Binder variants against the G domain of Obg

The target is the OBG-type G domain of the GTPase Obg from Mycoplasmoides gallisepticum.

Target sequence: ANVGIVGYPNAGKSTLISKLSNAKPKIANYQFTTLVPILGIVENNDKRLVFADIPGLIENASEGYGLGHDFLRHVERCEVLIHLISMNPLDHDDVIDAYEKIMTELRKYSQLLVNKKMLVVANKMDVEGASENFNKLRSYLAKKGIDISSISAINGDVNNLVDRVFDLYQ

Starting minibinder sequence: PSEEEIAEEIKEQFREFIEELEKEGMEDSVLFVLFMFWGYLRQLKDYELIYESVKELYENHKHLLSEEDRREFEKFLEKLKEEAEREKRRRQ

Predicted complex (target, then binder):
Amino acid sequence: ANVGIVGYPNAGKSTLISKLSNAKPKIANYQFTTLVPILGIVENNDKRLVFADIPGLIENASEGYGLGHDFLRHVERCEVLIHLISMNPLDHDDVIDAYEKIMTELRKYSQLLVNKKMLVVANKMDVEGASENFNKLRSYLAKKGIDISSISAINGDVNNLVDRVFDLYQ
Amino acid sequence: PSEEEIAEEIKEQFREFIEELEKEGMEDSVLFVLFMFWGYLRQLKDYELIYESVKELYENHKHLLSEEDRREFEKFLEKLKEEAEREKRRRQ
């Protein structure tokens, strides 16, 4: 059973997985940060899920034209997707645009992928200006009937997220 | 670092993760993790290296997969090999 995390680089995906995982992530000395694998095992009430950063979702990655479809078809078998978005004003000029660009990329690969059980999660709530961005995105998503959670992965303020993931998993 | 060194380092991390999945009784996630390995390696330029690396990780762990999952991944490996051959011809 698998949970996929999608989002821009620097959304805090590696920090989130490291804070949620029961096993300490292996520290590796990589020179290519975009190729650092980010996976972890997350446990709740004797159930275990694999959490994985979904690589290469953002456009202009290597082409893999037909193979991109094969890869994302198997990502479609994740039980839950987490769409992680940074609320730090320095990371995005417009958090709504950031949300929609990821959704646009998902639609390019599969309509089933956009209909998957998804949690939209606002990260980096600890930084100045994050509340304004959160309120803006939340208001936008509310018009679409989409709920959004808020966390600060670096501060470890993530406990409600695990419960929500396992609730959706069922 | 060469692409060979990068691929080997990433492969080792995935091998260790798959071993942890086996220890935890989570074999049903091995297929997903194999595809994730390719997902990370596809950023490299050496398509033959990508194919050989993904094939090697699969062969070493396919005993953890169902027959259905083995057939599915082997079809994917055939496509990956074809991409490597196509890239080789394009480079001439």

Every structure and every verdict on binding here comes from computation, not experiment.

The first step makes the binder replacements F32L and F35Q, and predicted binding is unchanged. Both lie in helix 2. The smaller L32 gives up target V50, A52 and C78 while reaching V75, and Q35 adds a hydrogen bond to target H74 and contact with F71. Losses and gains may cancel. The starting design remains the template, the best design so far, on which the next step builds.

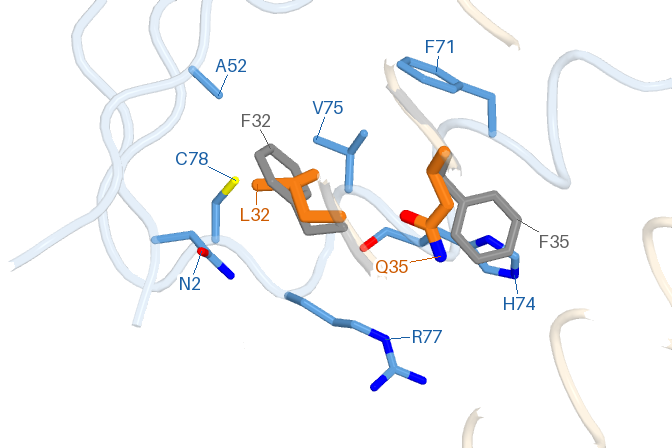
F32L and F35Q near target N2, A52, H74 and C78, with old side chains gray, new ones orange and target residues blue. Dashes in these pictures mark polar contacts in a single prediction; the text counts only contacts that most of the models share.

Next comes M36I in helix 2, which improves predicted binding. Methionine lies against target A52, I54 and P55, whereas isoleucine meets A52 and H74. A stiffer, branched side chain may fit this largely nonpolar patch at less cost in flexibility, though the contacts alone do not explain the gain. I36 enters the template.

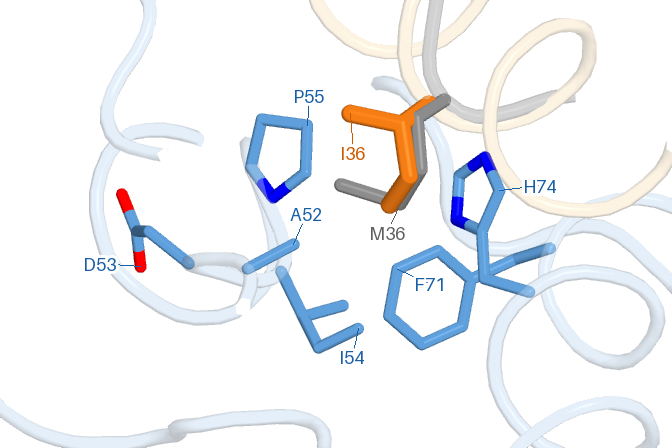
M36I beside target A52, I54, P55 and H74.

With E9A in helix 1, predicted binding is unchanged. Alanine keeps the glutamate's contact with target Y30 and adds target F32, so the negative charge seems unnecessary beside these aromatic rings. The replacement is set aside.

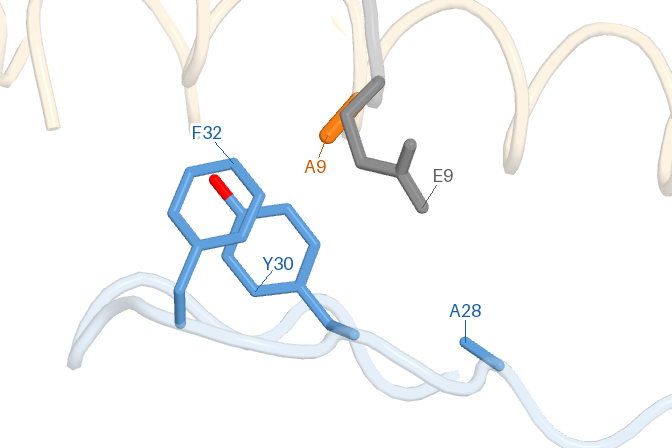
E9A beside target Y30 and F32.

Combining E12Q and Q13R in helix 1 with F37S in helix 2 leaves predicted binding unchanged. R13 keeps the glutamine's contact with target P37, reaches Y30 and hydrogen-bonds to the backbone of L39. Binder Q12 only grazes the target, and neither residue at 37 makes steady contact. The template stays as it is.

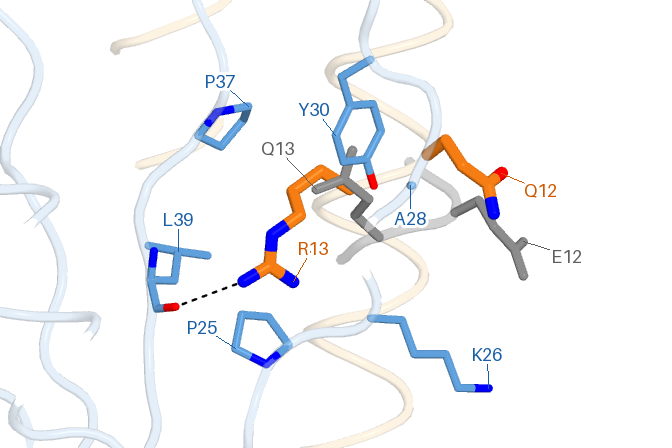
Q13R and E12Q near target Y30, P37 and L39.

E12Q and Q13R are then tried without F37S, and predicted binding is slightly improved. Position 12 has no lasting contact before or after, while the longer arginine spans target Y30 and P37. That reach may help, but the two replacements are not tested separately. Both are carried forward.

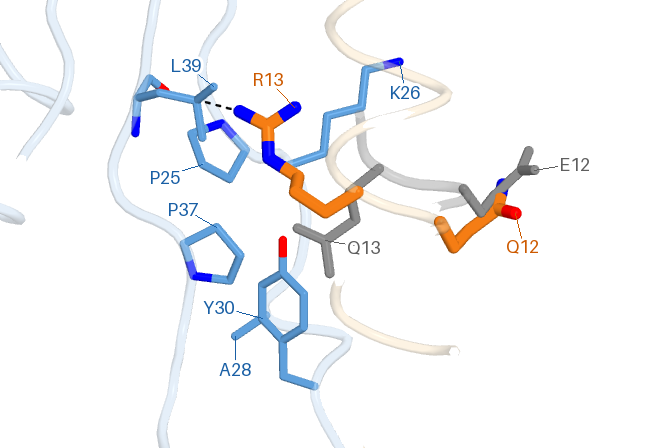
Q13R and E12Q with target Y30 and P37.

The following step makes F14Y and E24Y in helix 1 and M26F in the adjoining loop. Predicted binding is reduced. Y14 loses the phenylalanine's contacts with target P37 and L39. Y24 meets target E43 but cannot keep the salt bridge to R48, while F26 retains the methionine's partners and adds target V50. Lost packing or lost charge pairing could contribute, but neither is isolated, and the set is dropped.

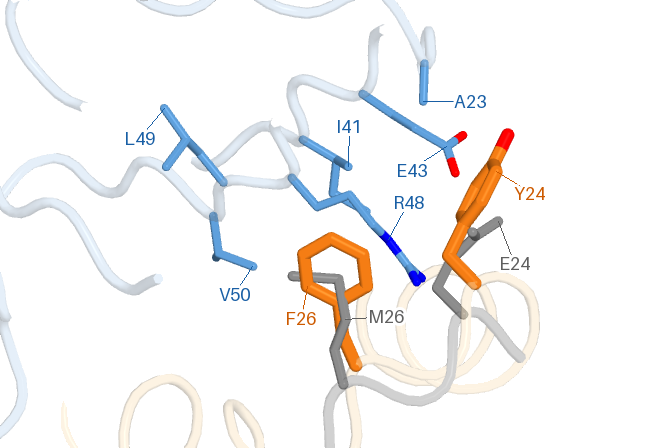
M26F and E24Y near target I41, E43, R48 and V50.

For E9A, R13S and F14N, all in helix 1, predicted binding is unchanged. A9 rests on target F32, S13 only brushes target V36 and P37, and N14 loses the old ring's contacts. New contacts elsewhere, including binder I10 with target V36, may compensate. A ring at 14 thus appears dispensable, although the template is retained.

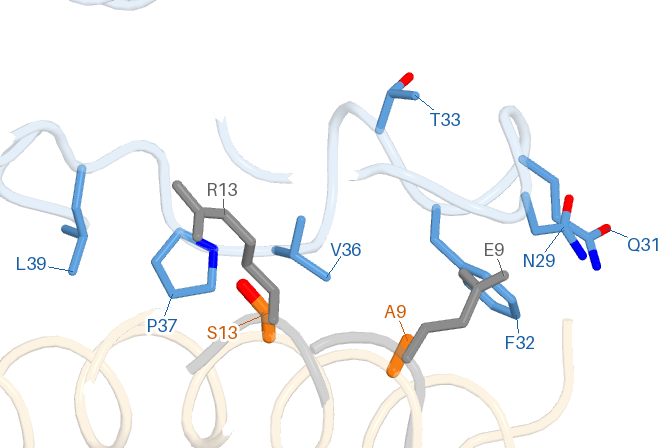
E9A and R13S near target F32, V36 and P37.

Joining E9A with F14T and F37S gives improved predicted binding. A9 settles against target F32, while T14 and S37 only skim target P37. Binder I10 and R13 both gain target V36, so perhaps the smaller side chains let helix 1 sit better on this target loop. Neither E9A nor F37S helps on an earlier template, but F14T is never tried alone, so the credit belongs to the combination. All three enter the template.

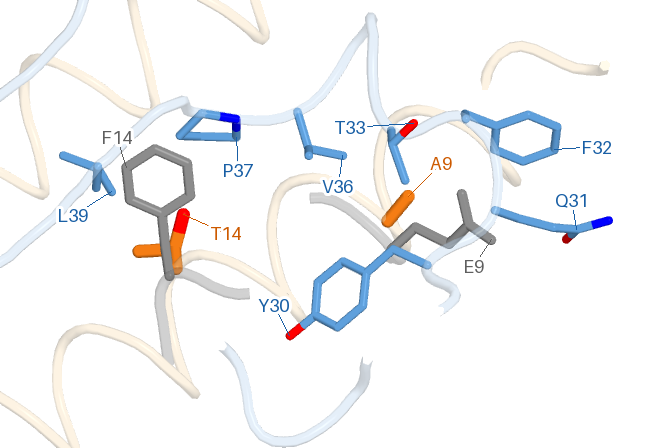
E9A and F14T near target F32, V36 and P37.

When E16D and F17R in helix 1 accompany G39M in helix 2, predicted binding is greatly reduced. Binder F17 covers target L39, G40, I41 and V50, and of these arginine keeps only L39. The shorter D16 trades hydrogen bonds to the backbone of target K26 and I27 for one to Y30. M39 adds bulk against target I54, P55, F71 and H74. Putting a charge on a hydrophobic strand is a plausible cause, but so are the lost bonds and crowding. None is kept.

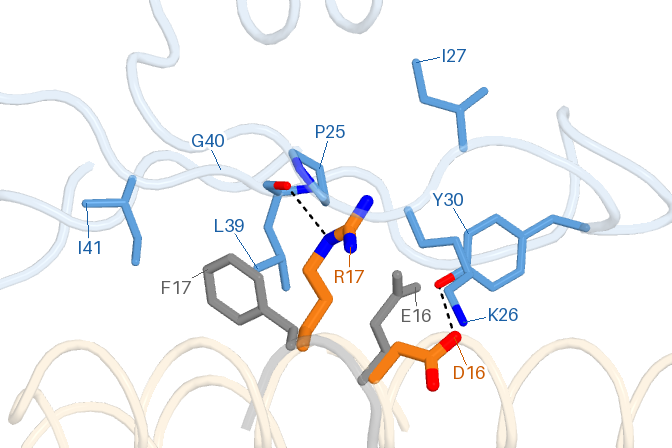
F17R and E16D near target K26, Y30, L39 and I41.

After F32M in helix 2 and E83L in helix 4, predicted binding is unchanged. M32 holds target N2 and C78 but loses V50, A52 and I54, and L83 touches target Y65 and L67 just as glutamate does. The contacts do not clearly explain why the lost packing is tolerated. The template keeps F32 and E83.

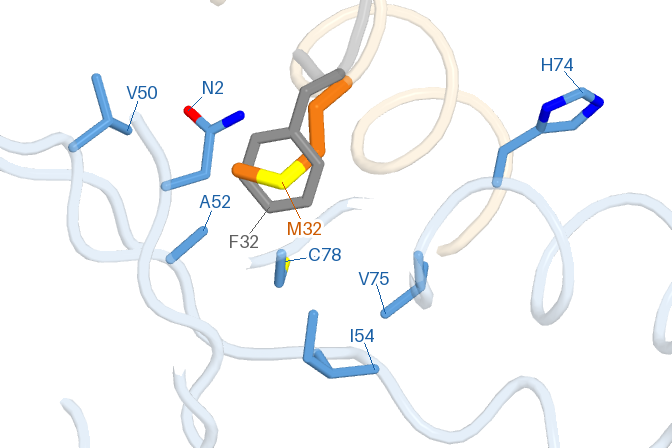
F32M among target N2, V50, A52, I54 and C78.

I10V in helix 1 and L31I in helix 2 also leave predicted binding unchanged. V10 still lies on target V36 and P37, and I31 on target R77. Similar aliphatic side chains seem to do the same job here, and neither is adopted.

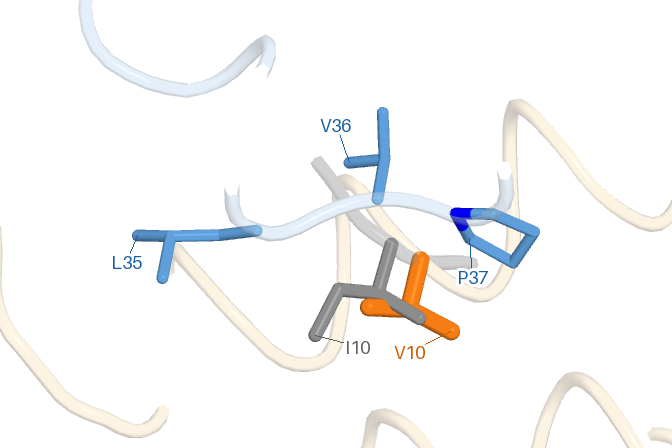
I10V beside target L35, V36 and P37.

Another step combines R13A and E24Y with Y47K in helix 3, and predicted binding is unchanged. The binder loses the hydrogen bond from position 13 to target L39, the salt bridge from 24 to target R48 and the hydrogen bond from 47 to target Y65. Y24 lies along target I41 and R48, which may offset this. These polar links appear nonessential, but the template stands.

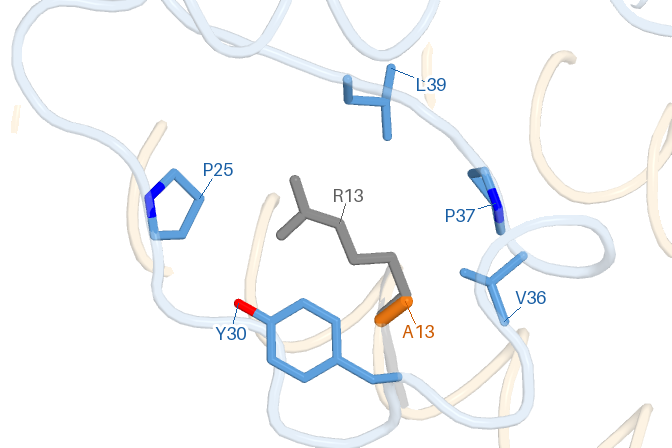
R13A near target V36, P37 and L39.

With E16Q in helix 1 and Y40F in helix 2, predicted binding is again unchanged. Lacking the hydroxyl, F40 loses hydrogen bonds to target D53 and the I38 backbone, yet stays against target L35, V36, P37 and P55. This suggests the ring matters more than the hydroxyl. Q16 exchanges its bonds to target K26 and I27 for contact with P25. Neither replacement is retained.

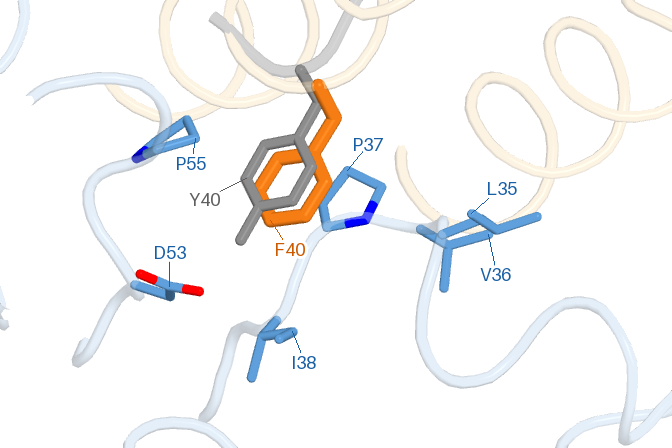
Y40F among target L35, P37, I38, D53 and P55.

Pairing E19W in helix 1 with R42L in helix 2 leaves predicted binding unchanged. E19 scarcely reaches the target, and tryptophan finds no steady partner. L42 meets target Y65 and F71, where arginine makes only glancing contact, so added nonpolar contact does not always pay. The template is not altered.

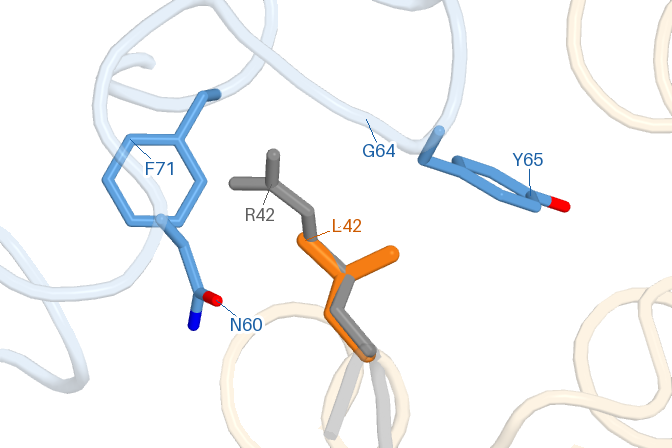
R42L near target N60, Y65 and F71.

G39Y in helix 2 with D69N in helix 4 reduces predicted binding. Where glycine hardly meets the target, tyrosine presses on target P55, L67 and F71 and hydrogen-bonds to N60 and the P55 backbone. However, binder W38 and L80 lose target L67, and neutral N69 forfeits the salt bridge to target R77. Displaced neighbours or the missing charge could be responsible, and the pair is discarded.

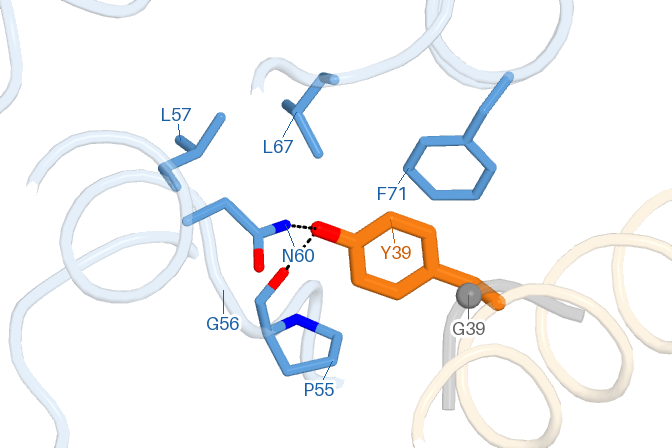
G39Y among target P55, N60, L67 and F71.

The best design overall is the template carrying E9A, E12Q, Q13R, F14T, M36I and F37S. Its predicted binding is greatly improved over the start, and its interface is modelled with confidence.

Final sequence: PSEEEIAEAIKQRTREFIEELEKEGMEDSVLFVLFISWGYLRQLKDYELIYESVKELYENHKHLLSEEDRREFEKFLEKLKEEAEREKRRRQ

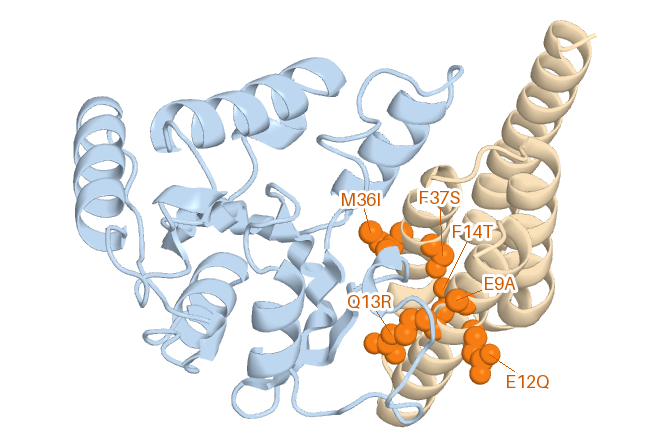
The whole final complex, with the target pale blue, the binder pale orange and side chains that differ from the start as orange spheres.

The predictions favor a hydrophobic core over the target's strands and nearby loops. Binder F17 covers target L39, I41 and V50, binder F32 and I36 meet target A52, and an aromatic ring at binder 40 sits on target P37 and P55. Isoleucine is preferred to methionine at 36, while 32 tolerates leucine or methionine in the combinations tried. Along the target loop from F32 to P37, the favored binder has small residues at 9, 14 and 37 as a set, an aliphatic residue at 10 and, marginally, Q12 with R13.

Around this core, the favored design keeps binder W38 and L80 on target L67 and an acid at 69 facing target R77, while the polar links from binder 13, 16, 24 and 47 appear more negotiable. The predictions argue against a charge at binder 17 and bulk in place of binder G39, with the caution that each is tested only alongside other replacements, and against combining F14Y, E24Y and M26F.